# A minibinder against methylated-DNA--protein-cysteine methyltransferase

The binder covered a patch of β-strands and neighbouring loops on methylated-DNA--protein-cysteine methyltransferase, a DNA repair protein, here from Pseudomonadota. The strands presented hydrophobic and acidic side chains, and a glycine-containing loop ran beside them.

Target sequence: MPALSMHSPVGDLTLFAEDDAIVALEWGWGSFQDPSPLLLRAKAALDAYFDEDAPLPDDLPLNPHGTAYRQKVWAALRQIPLGETRSYAEIAAVAGGSARAVGGANAANPIPILIPCHRVLGSSGMGGYSGGDGLATKRILLDLEQRIRAR

Starting minibinder, 71 residues: SRIKFSEMSEEELDALFEKAQGFSLPDLKGLALIAKRDAEGNPALKERIIEAARRPKDNPEFADRFIRLLQ

A model of the two together, with the target as the first chain:
Amino acid sequence: MPALSMHSPVGDLTLFAEDDAIVALEWGWGSFQDPSPLLLRAKAALDAYFDEDAPLPDDLPLNPHGTAYRQKVWAALRQIPLGETRSYAEIAAVAGGSARAVGGANAANPIPILIPCHRVLGSSGMGGYSGGDGLATKRILLDLEQRIRAR
Amino acid sequence: SRIKFSEMSEEELDALFEKAQGFSLPDLKGLALIAKRDAEGNPALKERIIEAARRPKDNPEFADRFIRLLQ
Repeated sequence: MPALSMHSPVGDLTLFAEDDAIVALEWGWGSFQDPSPLLLRAKAALDAYFDEDAPLPDDLPLNPHGTAYRQKVWAALRQIPLGETRSYAEIAAVAGGSARAVGGANAANPIPILIPCHRVLGSSGMGGYSGGDGLATKRILLDLEQRIRAR
Repeated sequence: SRIKFSEMSEEELDALFEKAQGFSLPDLKGLALIAKRDAEGNPALKERIIEAARRPKDNPEFADRFIRLLQ
């Protein structure tokens, strides 16, 4: 199972790949390292995103495992441009379901950062974030993307 | 040290899941990905893995955490 850990401003991250697609990004450093060319490309893209304020590429193959509904939500998230945000209700209008069902799919996102669940906000504020250090991580990602967009 | 669930005895599964209660999130995720791959097309093996994951009692939330990652 290809796996690669990396350091980042939002803590240590571990990427997993299967069949030449990224299937997971988990918070923390893994004990097993088995890098592939794809995972090395993904690490280089994330390094540039965090350290050089570079946009993430749109050609990394992702294969998030989940229900058909959750995959619709995650596909809708990938359409949110870097530096923009949407409400949970706006994503529900595209993907189906309710704002609450979109929230559940966001929390279940197996590839955070690369599938940008951090770009979805609540009606009166940040909403939630279940990855990394919670809302602090969401705030770091949003601020970084504003800097990238301002360039 | 390669894990293959289809080749493990019940005793080996129990030892693995006793140890896995202390795994970090990425190591637990990696284990769940291996389990999902090994159980593909083999519902009897999937059930056996789930039952083994439920046997450790030191962390009652462990089994639910692992089974969610297995999905």

All structures and binding changes described here were predicted by a computational model, and none was observed in an experiment.

The starting binder met the target through helix 2, using L25, P26, D27, K29, L33 and K36. Each trial made a mutation in the binder and was compared with the best design so far, from which it was built.

## Helix 2 against the strands and the glycine-containing loop

In trial 1, P26→I was predicted to be very harmful. The proline had rested against target T14 and E26 and the loop residues G28, W29 and G30. With isoleucine, the binder could not be placed reliably, so there were no new contacts to examine. A branched side chain may have been too bulky so close to the target's backbone.

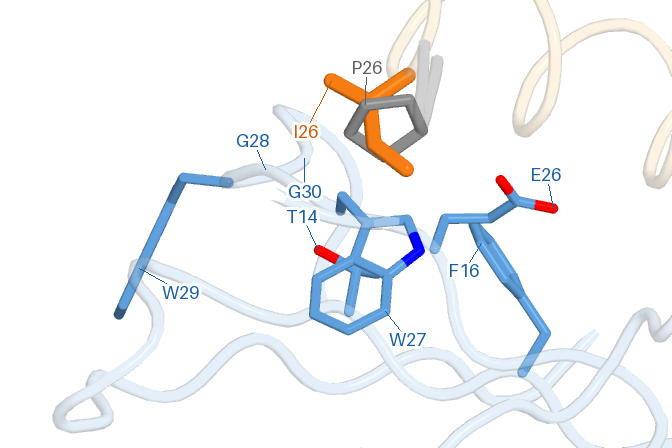
P26→I, with the old side chain in gray, the new one in orange, and target T14, F16 and E26 to G30 in blue. Each close-up shows one of several predicted models, with close polar atoms joined by dashes; the discussion ignores those that don't recur across predictions.

Trial 2, D27→H, ranked far lower than the starting design. The aspartate had hydrogen-bonded to both the backbone and the side chain of target S31, whereas the histidine variant had no dependable binding mode. An imidazole ring probably could not reproduce the carboxylate's bonding geometry.

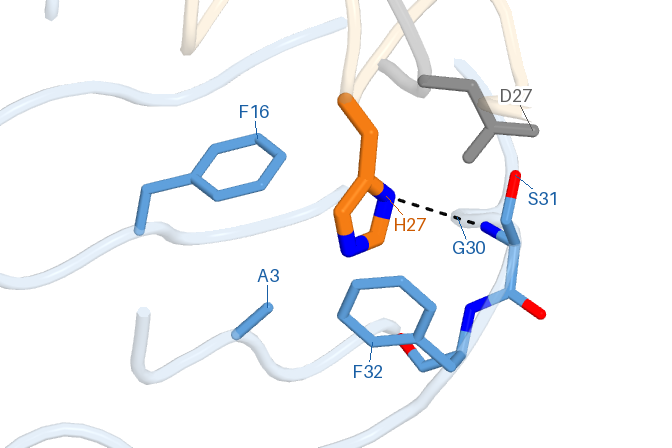
D27→H with target A3, F16, G30, S31 and F32.

P26→L, in trial 3, was predicted to weaken binding greatly. Proline's fit between the target's strands and loop gave way to an uncertain placement. Leucine branches farther from the backbone than isoleucine, so their shared result suggested a problem with size, or with losing the ring.

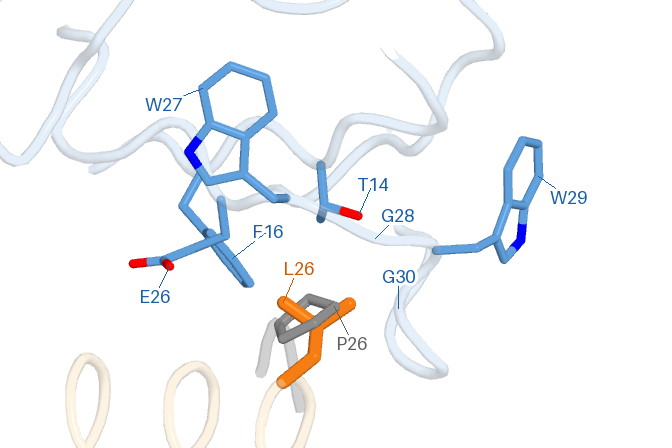
P26→L among target T14, F16 and E26 to G30.

Trial 4 introduced L33→M, which underperformed badly in silico. Leucine had made hydrophobic contact with target F16 and V23, and no trustworthy complex emerged with methionine. The longer, more flexible chain may have filled this patch less well, although the contacts did not explain so large a loss.

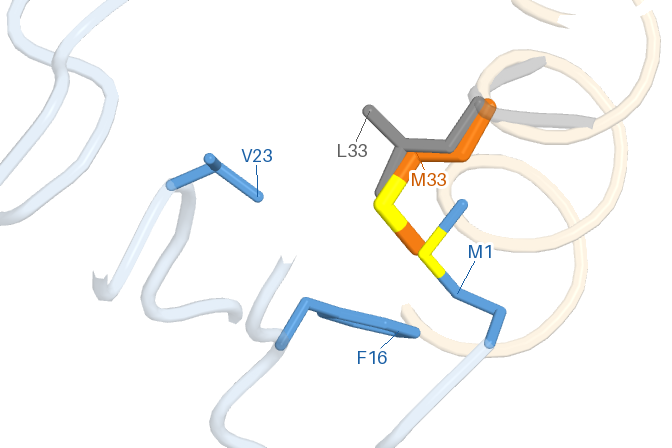
L33→M laid onto the earlier design's pose, with target M1, F16 and V23.

In trial 5, K29→Y ranked lower. Tyrosine kept lysine's packing against target F16 and A24 and also reached E26. Nearby, binder P26 gained contact with target F16 and W27, but binder L25 lost target E26 and binder L33 lost target V23. The rigid ring appeared to make room for itself at its neighbours' expense.

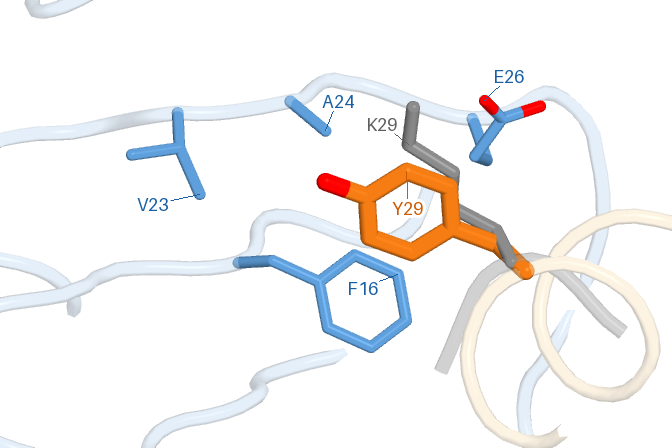
K29→Y beside target F16, V23, A24 and E26.

Trial 6, D27→G, was predicted to diminish binding sharply. Glycine removed the side chain that had bonded to target S31, and the binder's position became uncertain. The missing hydrogen bonds were a likely cause, perhaps compounded by glycine's tendency to loosen a helix.

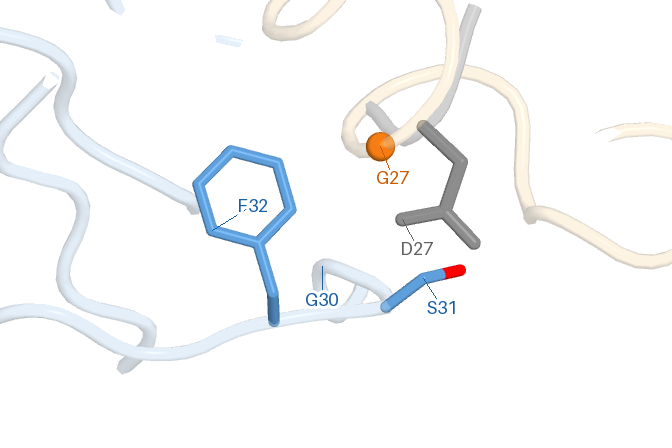
D27→G next to target G30, S31 and F32.

## Around target E26 and S31

L25→E, in trial 7, was predicted to be harmless but brought no gain, so the starting design remained the best so far. Leucine had leaned on target E26, and glutamate put a like charge close to it. Binder K29 also began to pack against that target residue, possibly offsetting the repulsion. The leucine's contact seemed dispensable.

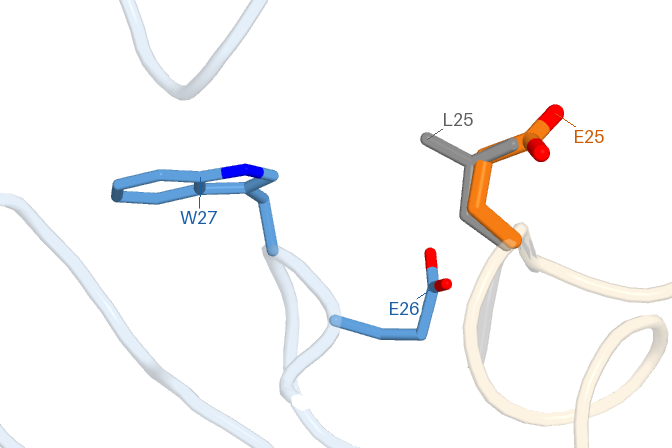
L25→E near target E26 and W27.

In trial 8, D27→E ranked far lower. Glutamate preserved the charge of the aspartate that had bonded to target S31, yet it yielded no reliable complex. Charge alone was evidently insufficient, and the extra methylene probably carried the carboxylate past its bonding position.

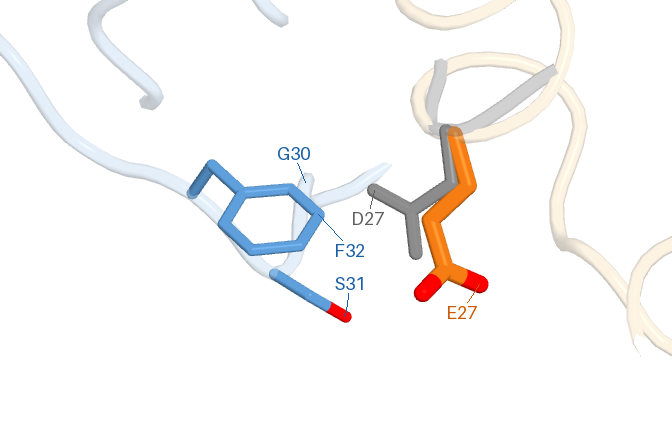
D27→E superimposed on the earlier design's pose, with target G30, S31 and F32.

Trial 9, L25→A, was predicted to strengthen binding and became the best design so far. Where leucine had packed against target E26, alanine only grazed E26 and W27, and binder K29 settled against target E26. That lysine contact had also appeared with L25→E, so it could not explain the gain alone. Alanine may have cleared space without adding a repelling charge, and it also favors helices.

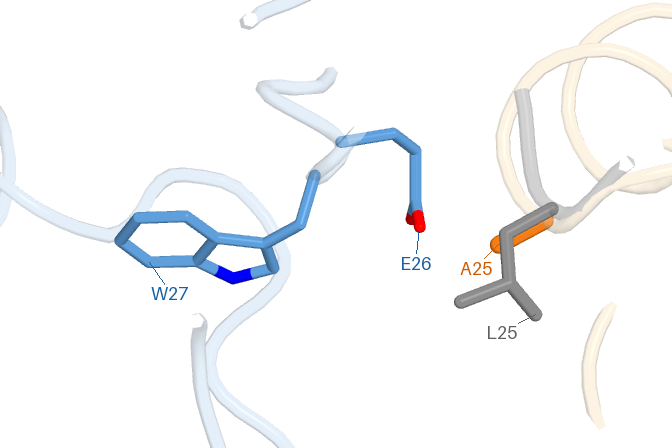
L25→A beside target E26 and W27.

With A25 carried forward, trial 10 tested D27→R, which was predicted to be severely harmful. No convincing arrangement replaced the aspartate's bonds to target S31. Arginine is long and positive, and its side chain donates hydrogen bonds, a likely mismatch for a site that had held a short acceptor.

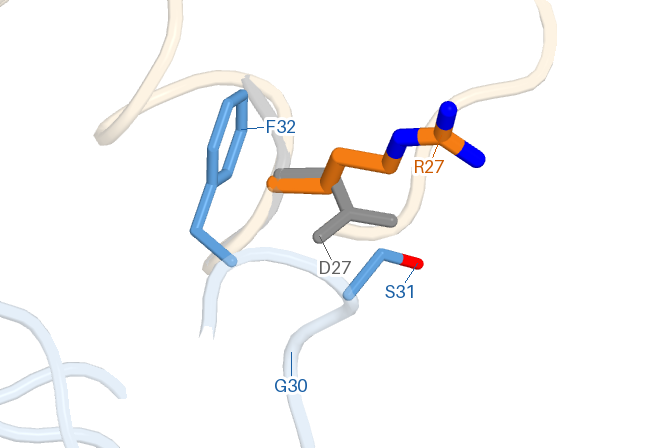
D27→R laid onto the earlier design's pose, near target G30, S31 and F32.

D27→S, in trial 11, underperformed by a wide margin in silico. Although serine is small and can form hydrogen bonds, the binder's placement was again unresolved. A short, neutral hydroxyl apparently could not engage the backbone and side chain of target S31 as aspartate had.

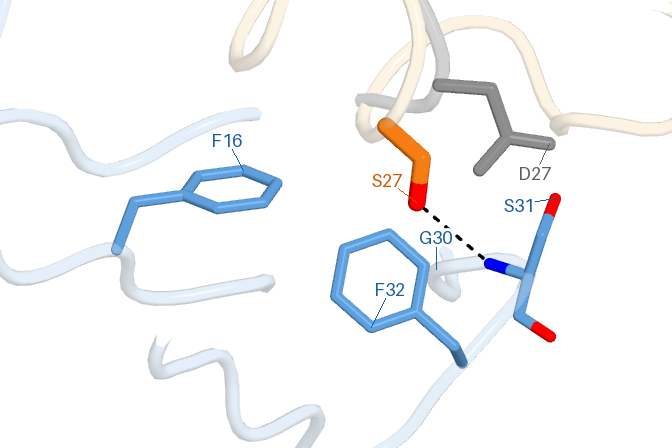
D27→S with target F16, G30, S31 and F32.

## Along helix 2 and around target F16

Trial 12, L31→F, ranked about level with the best design so far and was not kept. Neither leucine nor phenylalanine touched the target consistently, which was probably why the larger side chain made little difference.

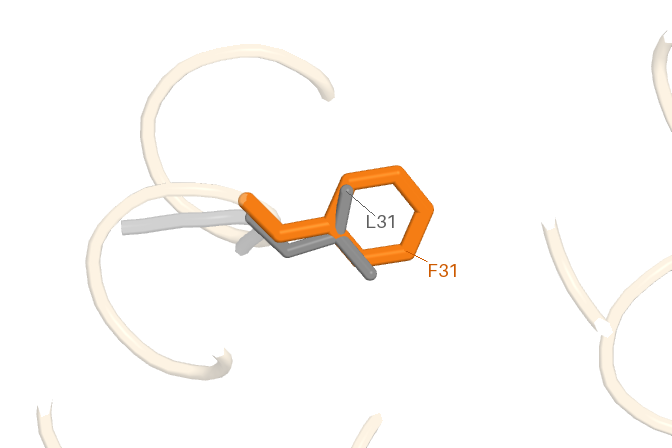
L31→F, with no target residue close enough to be drawn.

In trial 13, P26→A was predicted to weaken binding. In this background proline had packed against target T14, F16, G28 and G30, while alanine merely brushed these residues and their neighbours. The loss was milder than those seen earlier with isoleucine and leucine. Together, the results suggested a tight recess that alanine underfilled and the larger side chains overfilled.

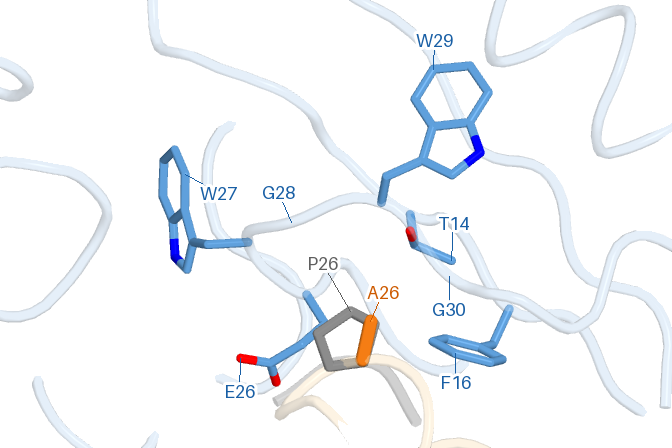
P26→A among target T14, F16 and E26 to G30.

Trial 14 introduced K29→R, which was predicted to boost binding and was kept alongside A25. Arginine retained lysine's packing against target F16, A24 and E26 and added a salt bridge to E26. Unlike tyrosine, it offered a flexible stalk for the hydrophobic surface and a positive tip for the acid. Its longer reach and broad guanidinium group probably allowed the pairing that lysine had not made.

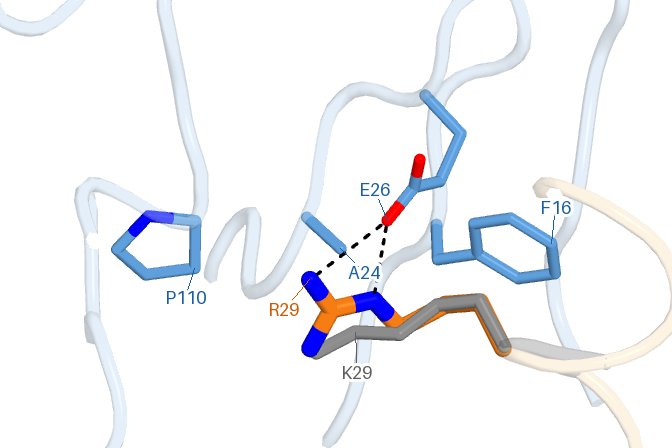
K29→R with target F16, A24, E26 and P110.

L33→I, in trial 15, ranked lower than the L25→A + K29→R design. Leucine had contacted target M1, F16 and V23, and isoleucine held M1 and F16 but lost V23. Binder I34 also parted from target F32, although binder P26 gained target W29. Moving the branch toward the backbone seemed to leave the hydrophobic patch less well covered.

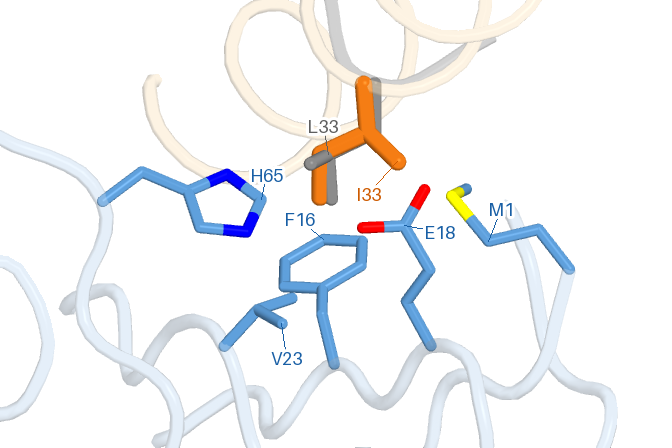
L33→I beside target M1, F16, E18, V23 and H65.

## The surrounding helices and the middle of the binding face

In trial 16, K46→L outperformed the best design so far in silico and was carried forward. This position lay in helix 3, where neither side chain made lasting contact with the target. Binder P26 gained packing against target W27 and W29, while binder I34 lost target F32. Leucine may have steadied the fold or shifted helix 2, but the contacts gave no direct explanation.

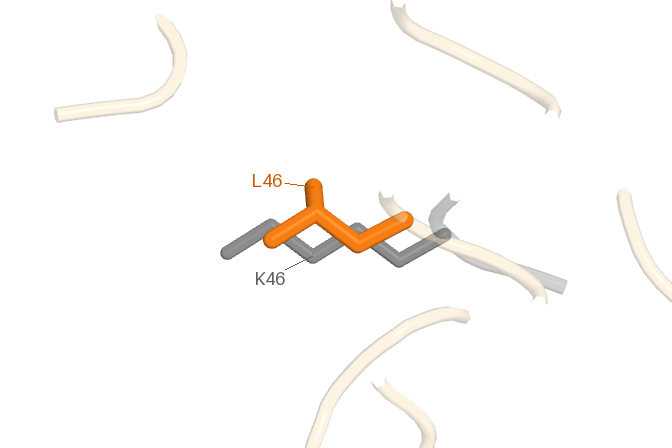
K46→L, with no target residue near enough to appear.

Trial 17, D38→Q, was predicted to be harmless, without a gain, and was not retained. Neither residue at this helix 2 position engaged the target steadily. Its neighbour, binder R37, formed salt bridges with target E18 and D19, perhaps freed by the loss of the adjacent negative charge. Those new pairings did not improve the ranking.

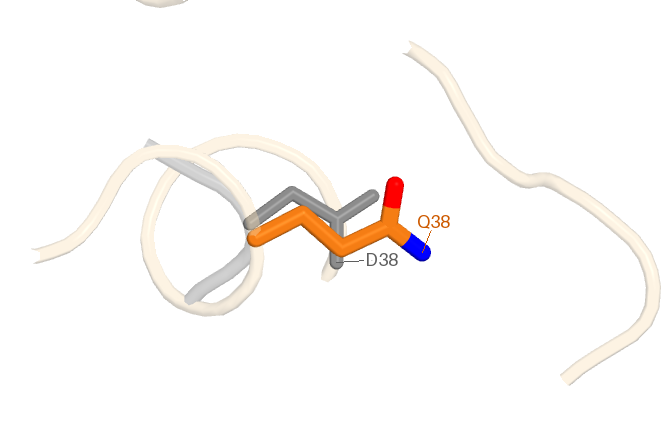
D38→Q, with no target residue within drawing range.

E10→A, in trial 18, left predicted binding about the same and was set aside. The position lay in helix 1 and had no persistent target contact before or after, so its charge appeared to matter little.

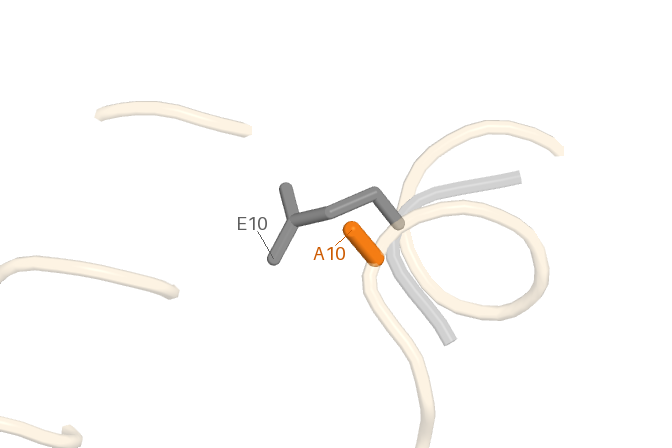
E10→A, with no target residue close enough to show.

In trial 19, G30→A ranked about the same as the best design so far and was not adopted. The binder's glycine had only skimmed target F16, whereas alanine's methyl group packed against target F16 and F32. There was apparently room for it, but the added contact brought no predicted benefit.

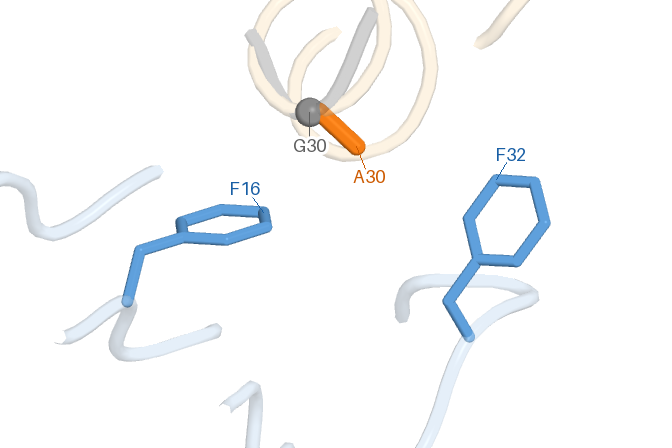
Binder G30→A next to target F16 and F32.

## The whole interface

The best design overall combined L25→A + K29→R + K46→L. It ranked far higher than the starting design, and its interface was predicted with confidence.

Final sequence: SRIKFSEMSEEELDALFEKAQGFSAPDLRGLALIAKRDAEGNPALLERIIEAARRPKDNPEFADRFIRLLQ

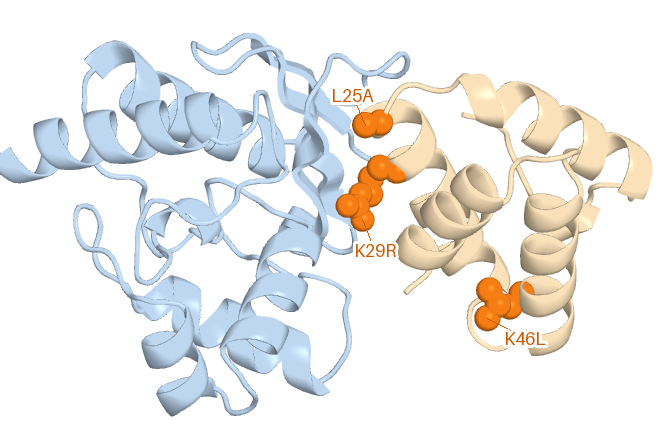
The final complex, with the target in pale blue, the binder in pale orange, and the side chains changed by L25→A + K29→R + K46→L as orange spheres.

The predictions favored an interface carried by binder positions 26, 27, 29 and 33 on helix 2. Position 26 was best as a compact proline, nestled against target T14, F16 and E26 to G30. Position 27 called for aspartate to hydrogen-bond with target S31, and every replacement tried ranked far lower. Position 29 did best with arginine, lying across target F16 and A24 and pairing with E26, while position 33 favored leucine against target M1, F16 and V23. Binder K36 bonded to target H65 and binder S1 touched target F32, but neither was varied.

Around that core, the predictions favored a small, neutral alanine at binder position 25 and leucine at 46, away from the target. The changes to avoid were larger or smaller substitutes for binder P26, an aromatic ring at 29, and even seemingly conservative swaps at 27 and 33, where this target appeared to want a particular length and shape as well as matching chemistry.